# Fitting an antibody to a ferredoxin surface

How can a binder cover exposed hydrophobic side chains when charged ones lie all around them? That is the problem posed by this site on a 4Fe-4S ferredoxin-type domain-containing protein from Clostridia. Tryptophan, valine and leucine offer surface to bury, while the neighbouring acids and bases need either polar partners or continued access to water.

Target sequence: MKIEIDSQWCKGCALCVRACKKGVLTIGGERSRGGYLMPFAKNPGACIGCRMCERSCPDVCISVSRE

Starting antibody Fv: VH: EVKLVESGGGLGQPGGSLRLSCATSGFPISEALMNWARQPPGKALEWLGFIRTRILGDTTEYSASVKGRFTISRDNSQGILYLQMNTLRAEDSATYYCARKQLGSPYYWGQGTSVTVSS VL: DVLMTQTPLSLPVSLGDQASISCRFSQSDPEYGGYVFVEWYLQKSGQSPKLLIYKDSNRASGVPDRFSGSGSGTDFTLKISRVEAEDLGVYYCFQVFFTRFTFGGGTKLEIK

Modelled complex:
Amino acid sequence: MKIEIDSQWCKGCALCVRACKKGVLTIGGERSRGGYLMPFAKNPGACIGCRMCERSCPDVCISVSRE
Amino acid sequence: EVKLVESGGGLGQPGGSLRLSCATSGFPISEALMNWARQPPGKALEWLGFIRTRILGDTTEYSASVKGRFTISRDNSQGILYLQMNTLRAEDSATYYCARKQLGSPYYWGQGTSVTVSS
Amino acid sequence: DVLMTQTPLSLPVSLGDQASISCRFSQSDPEYGGYVFVEWYLQKSGQSPKLLIYKDSNRASGVPDRFSGSGSGTDFTLKISRVEAEDLGVYYCFQVFFTRFTFGGGTKLEIK
């Protein structure tokens, strides 16, 4: 599974981190264009493709797709 | 200056197809969440779908009313957003709008293009 | 699925009145939990919609402070403290949450 996060529009709300039941995402690393700490895939191998992170983003800044 | 201009509306036949265009300027369309919406005459606005930014893979989402019949795409080099409308129905008669929609940012709408599907 | 119910459908007022418009979000999926965001739009006759309120209560740039949004969970309200002639038109709530974006049915604010 490929997880992409758009750094231009992410506001660092962490809703995607809370939605992921497999611990794939965490806040940290890079900052978005607005200066917010962004989520990143700390444990990408644990992703099951449920898309709950994608669906939870109010800014539509994260996507999950098959490689 | 951000501008969005829809075109390609007109008369369609039931079961037929139309392709709408939205010419954009003033921003890189590849970095925007682009949407289509419509408004039948005298009725409420209806969201149809969006296409995600390029970095998110240009993936699309659709309302149930058009999923499987309509396709959103874009040409990032020309700055043009498309709505391919297949299997037209009379209830698809509406003014169609493109919009750049980002939560908490200025929301830009085009002027609309009219589609009439005769029964 | 997701249902957005907007009331009233028509709201006749006199200039200077307070106006209140409600939007209720209803959905059957428990996974939809507490992260629903609402936007409010005004559409004047012959024009494209204009954003008034985003993320429930934040006014968009250039929107007068007589407009206020409130609410949480499933119930949201737009208030206009003193209606002016330029405020007349059709108001829409819009759910900005998940890939299930939805407009409410609209509220026509008109002179009685």

The prefixes H: and L: mark the antibody's heavy and light chains, and residues without a prefix belong to the target. Numbering is sequential along each chain rather than following an antibody scheme. However plausible they look, all the structures and binding effects here are computed, and none has been measured.

At the start, the heavy chain meets the target's loop residues W9 and V60, its helical E54, and the strands carrying E4, I5, I62 and S63. The light chain faces L15, R18, R55 and S56 in the helices. Each candidate is made from, and compared with, the current lead, which is initially this starting design.

## L:R100E

What does reversing a charge in CDR-L3 do? L:R100E ranks lower than the starting design, which remains the lead.

L:R100 sits near the target's R55, so a glutamate could in principle turn repulsion into attraction. Yet L:E100 finds no lasting partner, and H:R52 stops packing against E54. Removing an apparent charge conflict does not guarantee a salt bridge.

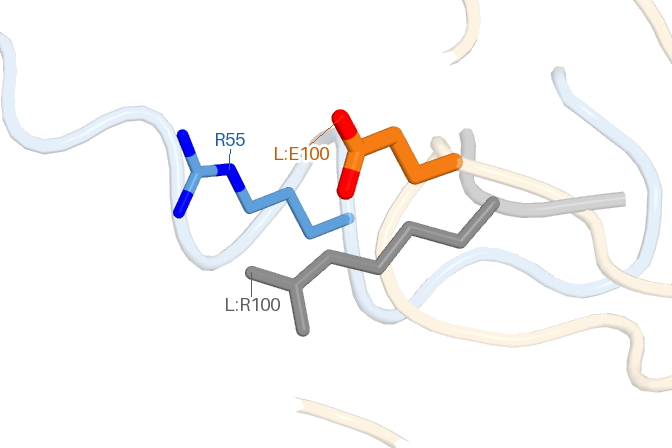
L:R100E beside R55, with the old side chain in gray, the new one in orange and the target in blue. Only one of the repeated predictions is pictured each time, with dashes for its possible hydrogen bonds; the description keeps to bonds found in a majority of the models.

## L:F98M

Can methionine stand in for a phenylalanine in CDR-L3? L:F98M is predicted to be tolerated, ranking about level with the lead, and is not carried forward.

L:F98 rests against R55 and S56 and shares a backbone-to-backbone hydrogen bond with R55. The flexible methionine only grazes R55. The contacts do not explain why giving up so much costs so little.

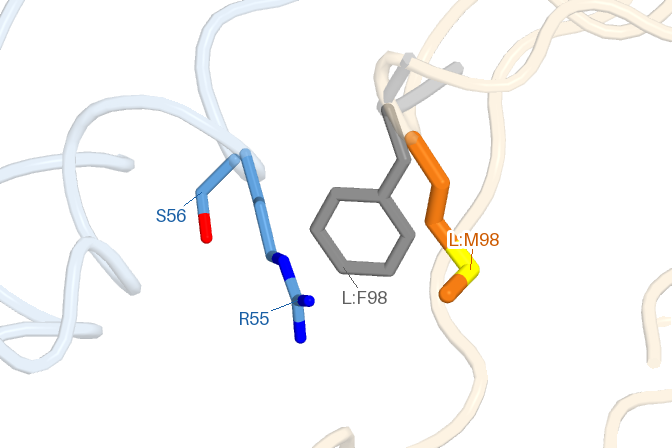
L:F98M with target residues R55 and S56.

## H:I55Y/H:Q102L

What follows from changing CDR-H2 and CDR-H3 together? H:I55Y/H:Q102L brings a large predicted loss, and both substitutions are dropped.

In the lead, H:I55 lies against D6 and H:Q102 against W9. The candidate cannot be placed reliably on the target. Tyrosine may be too bulky beside D6, or leucine may be a poor replacement for a polar amide, but the two effects cannot be separated.

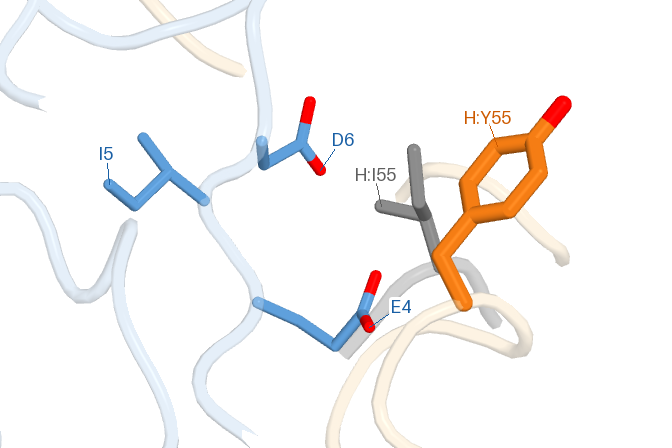
H:I55Y near E4, I5 and D6, with the candidate laid onto the earlier design's pose.

## H:L56M

Are leucine and methionine interchangeable in CDR-H2? Here H:L56M is predicted to be severely damaging, so leucine stays.

H:L56 nestles among E4, I5, D6, C61, I62 and S63, and its backbone hydrogen-bonds to S63. With methionine, the modelled binding arrangement becomes uncertain. Both side chains are hydrophobic and similar in size, which suggests that this niche depends on leucine's compact, branched shape.

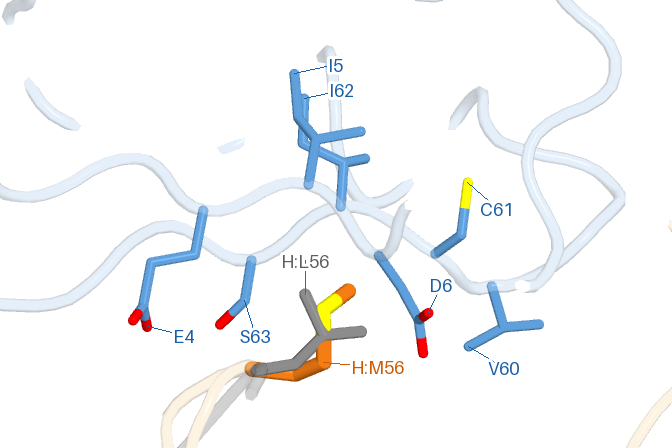
H:L56M amid E4, I5, D6, V60, C61, I62 and S63.

## H:F50M

How does methionine fare in place of the CDR-H2 phenylalanine? H:F50M ranks far lower and is discarded.

H:F50 joins H:L33 and H:R52 in covering V60. No dependable model of the complex emerges without the ring. A rigid, flat side chain may provide a wall for the valine, and perhaps support for the antibody's own loops, that a flexible chain cannot.

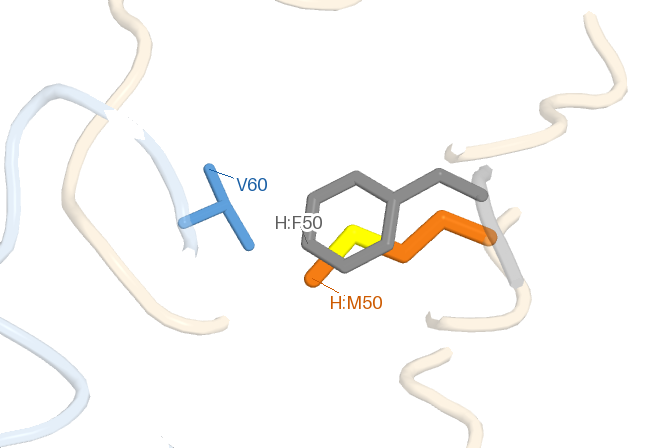
H:F50M next to the target's V60.

## L:Y35W

What about exchanging one aromatic residue for another in CDR-L1? L:Y35W is expected to reduce affinity, leaving the lead unchanged.

L:Y35 leans on L15 and hydrogen-bonds to R18, serving both the nonpolar and polar parts of that helix. The tryptophan candidate has no trustworthy pose. Its larger ring and lack of a hydroxyl are both plausible causes.

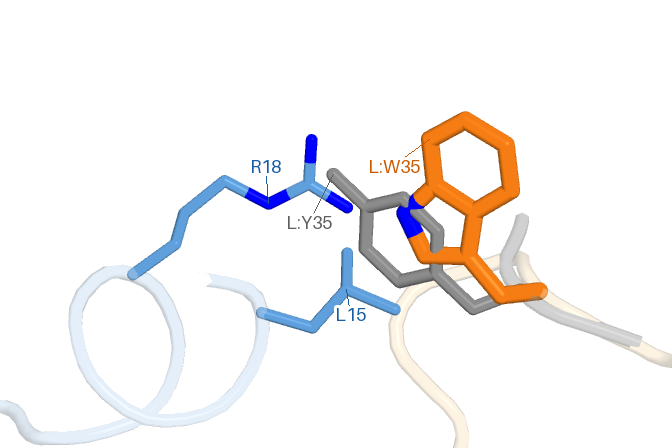
L:Y35W alongside L15 and R18.

## H:A32Y

What happens when a CDR-H1 alanine becomes tyrosine? H:A32Y ranks higher and becomes the current lead.

The alanine has no consistent contact with the target, whereas tyrosine reaches W9. That tryptophan already touches H:Q102 and H:S105, and the added ring probably buries more of its broad face while leaving those neighbours in place.

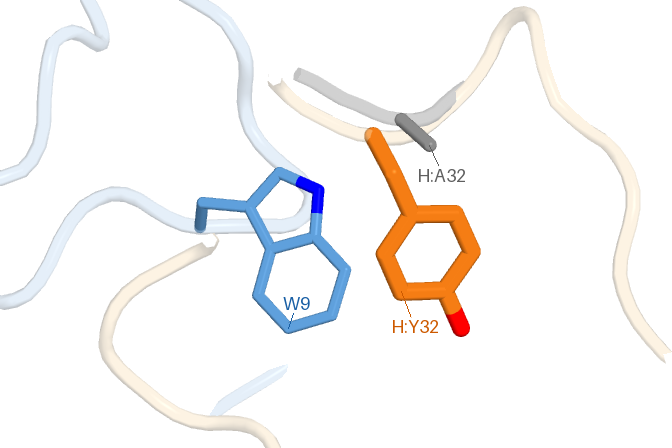
H:A32Y beside the target's W9.

## H:Y32L/L:F98V

Can aliphatic side chains replace rings in CDR-H1 and CDR-L3? The result for H:Y32L/L:F98V is a predicted loss, so both rings are retained.

H:L32 still touches W9. L:V98 meets E54, R55 and V60, where the phenylalanine in this lead meets just R55. Meanwhile, H:E31 loses its packing against Q8. The smaller side chains may fit less snugly despite having more partners, though neither can be blamed individually.

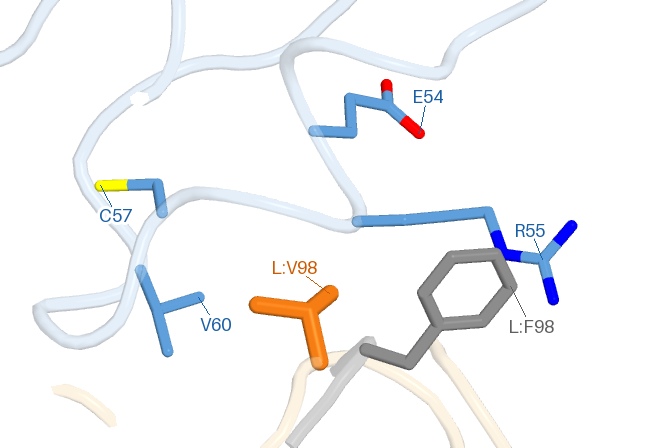
L:F98V with E54, R55, C57 and V60, showing the old binder laid onto the new pose.

## H:R52K

Does it matter which basic residue occupies this CDR-H2 position? H:R52K is predicted to be advantageous and joins H:A32Y in the lead.

Arginine forms a salt bridge with E54 and lies against V60, but it also comes close to the positively charged R51. Lysine keeps the salt bridge and the V60 contact, loses the close approach to R51, and adds a hydrogen bond to the backbone of I62. Its compact charged tip seems better suited to this space than a broad guanidinium group.

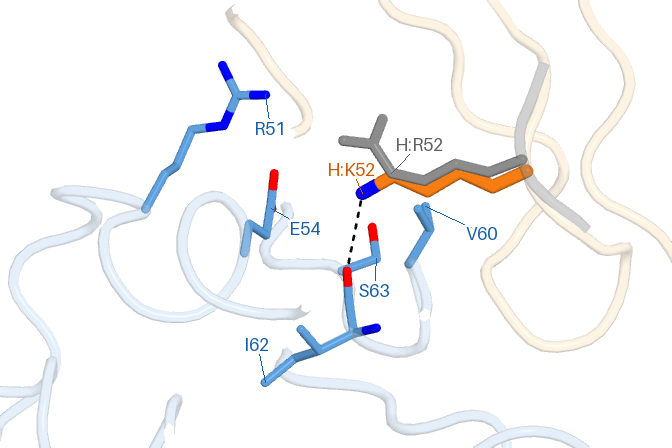
H:R52K among R51, E54, V60, I62 and S63.

## H:S105R

What is the effect of putting arginine in place of a CDR-H3 serine? H:S105R is expected to reduce affinity sharply and is set aside.

The small serine sits against W9. Arginine can stack on tryptophan, but this candidate yields no reliable complex. Crowding around W9 or repulsion from the nearby K11 could be responsible.

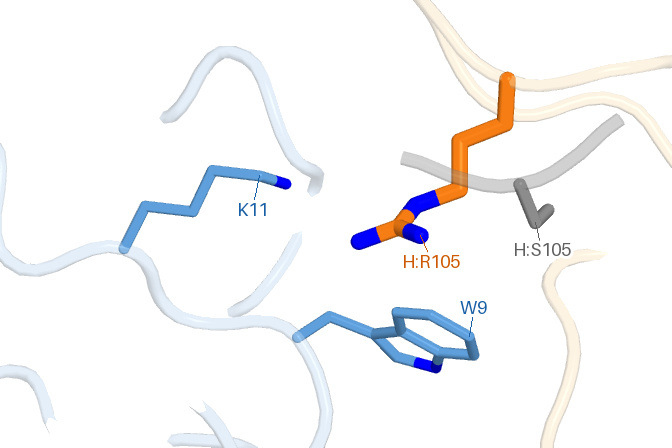
H:S105R near W9 and K11.

## H:K52L

How does leucine compare with the newly introduced CDR-H2 lysine? H:K52L ranks far below the current lead, so lysine is kept.

H:K52 touches V60 while bonding to E54 and the backbone of I62. Leucine could offer hydrophobic contact but neither polar interaction, and its pose is unresolved. Together with the arginine result, this suggests that the position needs a positive charge on a long side chain.

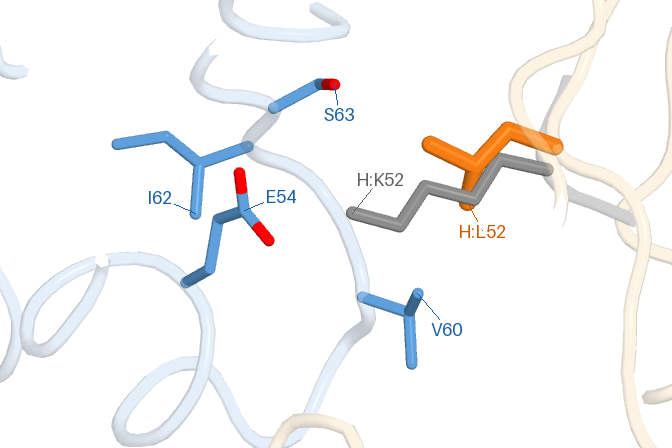
H:K52L with E54, V60, I62 and S63, the candidate being laid onto the earlier design's pose.

## H:L56Y/L:F98V

What if CDR-H2 gains a ring while CDR-L3 loses one? H:L56Y/L:F98V is predicted to be highly damaging, and neither substitution is adopted.

The lead has H:L56 tucked between the strands around I5 and I62, and L:F98 against R55. The candidate's placement is too uncertain to assign new contacts. Tyrosine overfilling the leucine niche would agree with the methionine result, but L:F98V also appeared in an earlier lower-ranked pair and may contribute.

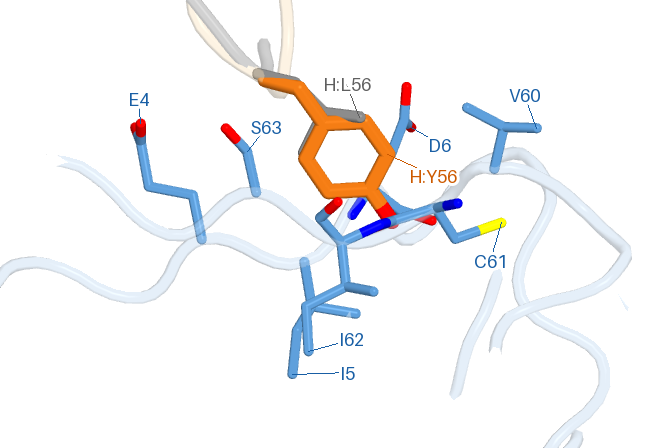
H:L56Y amid E4, I5, D6, V60, C61, I62 and S63, with the candidate laid onto the earlier design's pose.

## H:E31D/L:T99Y

How does a shorter acid in CDR-H1 combine with a tyrosine in CDR-L3? H:E31D/L:T99Y gives a predicted gain, and both substitutions enter the lead.

H:D31 behaves like the glutamate, touching Q8 and making a backbone hydrogen bond with W9. L:T99 only brushes R55, whereas L:Y99 lies against E54, R55 and V60 and hydrogen-bonds to the backbone of E54. Next door, L:F98 gains contact with M52. Tyrosine's ring and hydroxyl suit this mixed surface and offer the more visible explanation, but the pair does not isolate its contribution.

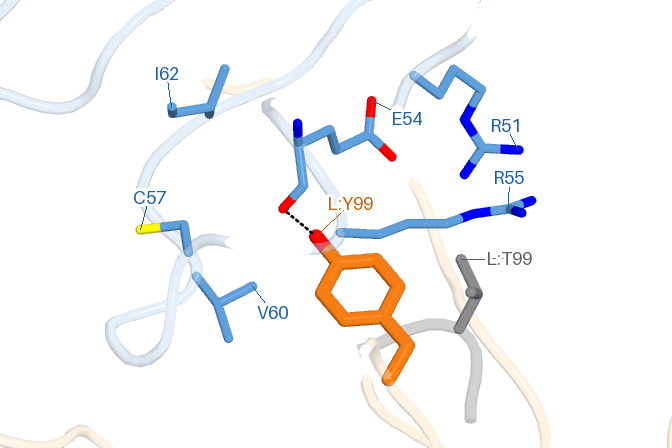
L:T99Y surrounded by R51, E54, R55, C57, V60 and I62.

## L:G33Y

What comes of replacing a CDR-L1 glycine with tyrosine? L:G33Y is expected to enhance affinity greatly and becomes part of the lead.

Glycine makes no persistent target contact. L:Y33 forms a backbone hydrogen bond with R18, while L:Y35 gains packing against A19 and hydrogen bonds to the backbones of L15 and A19. The new ring itself shows no packing against the target, so the benefit may be indirect: replacing a flexible glycine could settle the loop against the helix.

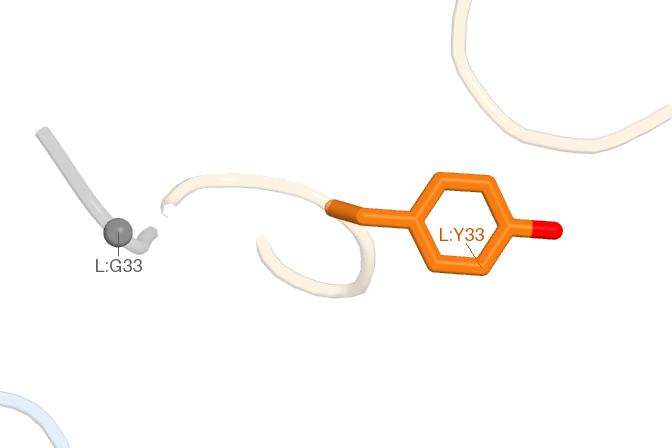
L:G33Y with the old binder laid onto the new pose and no target residue close enough to be drawn.

## H:D31E/L:F98L

What happens if the CDR-H1 glutamate returns and the CDR-L3 phenylalanine becomes leucine? H:D31E/L:F98L ranks lower, and the current lead stands.

Either acid keeps the same contacts with Q8 and W9. L:L98 still touches M52, R55 and S56 but lacks the backbone hydrogen bond with R55. L:Y35 also trades its bond to the L15 backbone for one to R18. These shifts suggest that the light chain sits slightly differently, although either substitution could underlie the predicted loss.

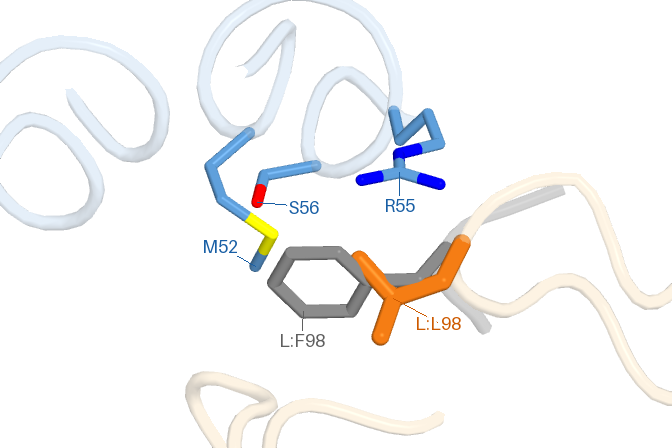
L:F98L against M52, R55 and S56.

## L:F98T

How does threonine perform at the same CDR-L3 position? On its own, L:F98T produces a large predicted loss, so phenylalanine remains.

The ring's contacts with M52, R55 and S56, along with the backbone hydrogen bond, shrink to a glancing touch on R55. Further away, H:K52 and H:L56 lose hydrogen bonds to S63, and L:Y35 loses its bond to the L15 backbone. A small polar residue may leave this part of the interface unsupported. Methionine, which is longer and nonpolar, was tolerated despite equally sparse contact, though in an earlier lead.

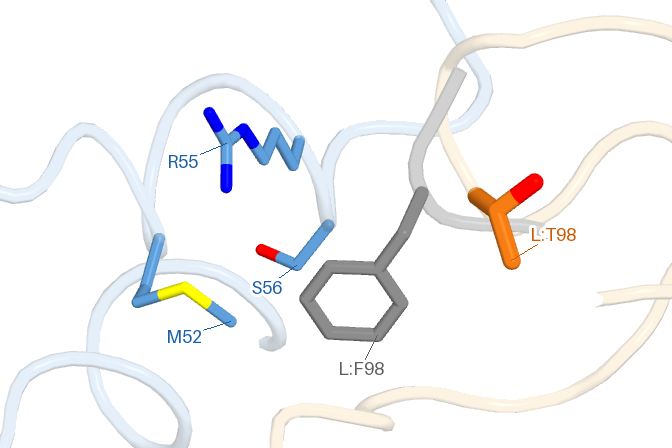
L:F98T with target residues M52, R55 and S56.

## What this target wants from a binder

The best design overall carries H:E31D/H:A32Y/H:R52K/L:G33Y/L:T99Y. It ranks far higher than the start, and its interface is predicted with confidence.

Final sequence: VH: EVKLVESGGGLGQPGGSLRLSCATSGFPISDYLMNWARQPPGKALEWLGFIKTRILGDTTEYSASVKGRFTISRDNSQGILYLQMNTLRAEDSATYYCARKQLGSPYYWGQGTSVTVSS VL: DVLMTQTPLSLPVSLGDQASISCRFSQSDPEYYGYVFVEWYLQKSGQSPKLLIYKDSNRASGVPDRFSGSGSGTDFTLKISRVEAEDLGVYYCFQVFFYRFTFGGGTKLEIK

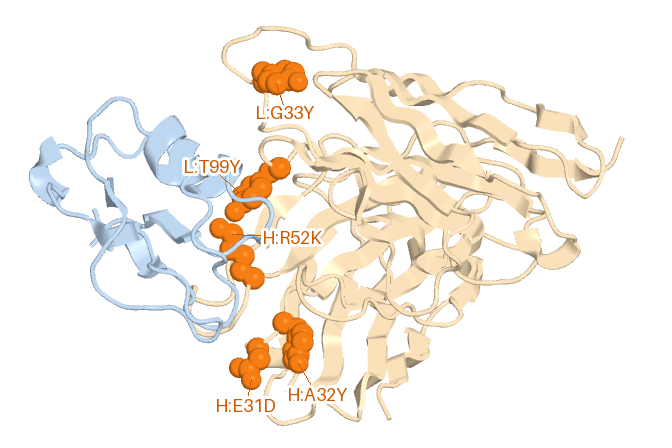
The whole final complex, with the target in pale blue, the binder in pale orange and the side chains that differ from the start as orange spheres.

On the heavy chain, the predictions favor a branched leucine at H:56 between the target's strands, a phenylalanine ring at H:50 against V60, and lysine at H:52 to pair with E54 and reach the I62 backbone. Around W9, they favor tyrosine at H:32 and keeping the small serine at H:105.

On the light chain, they favor tyrosine at L:35 for the helix bearing L15, R18 and A19, with another at L:33 that may steady the loop. The helix bearing M52, E54 and R55 appears to want a large nonpolar residue at L:98, with phenylalanine the best supported. Tyrosine at L:99 fits beside it, though its predicted gain is shared with H:E31D.

The predictions argue against methionine at H:50 or H:56, an uncharged leucine at H:52, arginine at H:105, tryptophan at L:35, threonine at L:98 and charge reversal at L:100. Broadly, they favor preserving the shapes of the established hydrophobic contacts and adding tyrosines where small residues leave the target nearly untouched.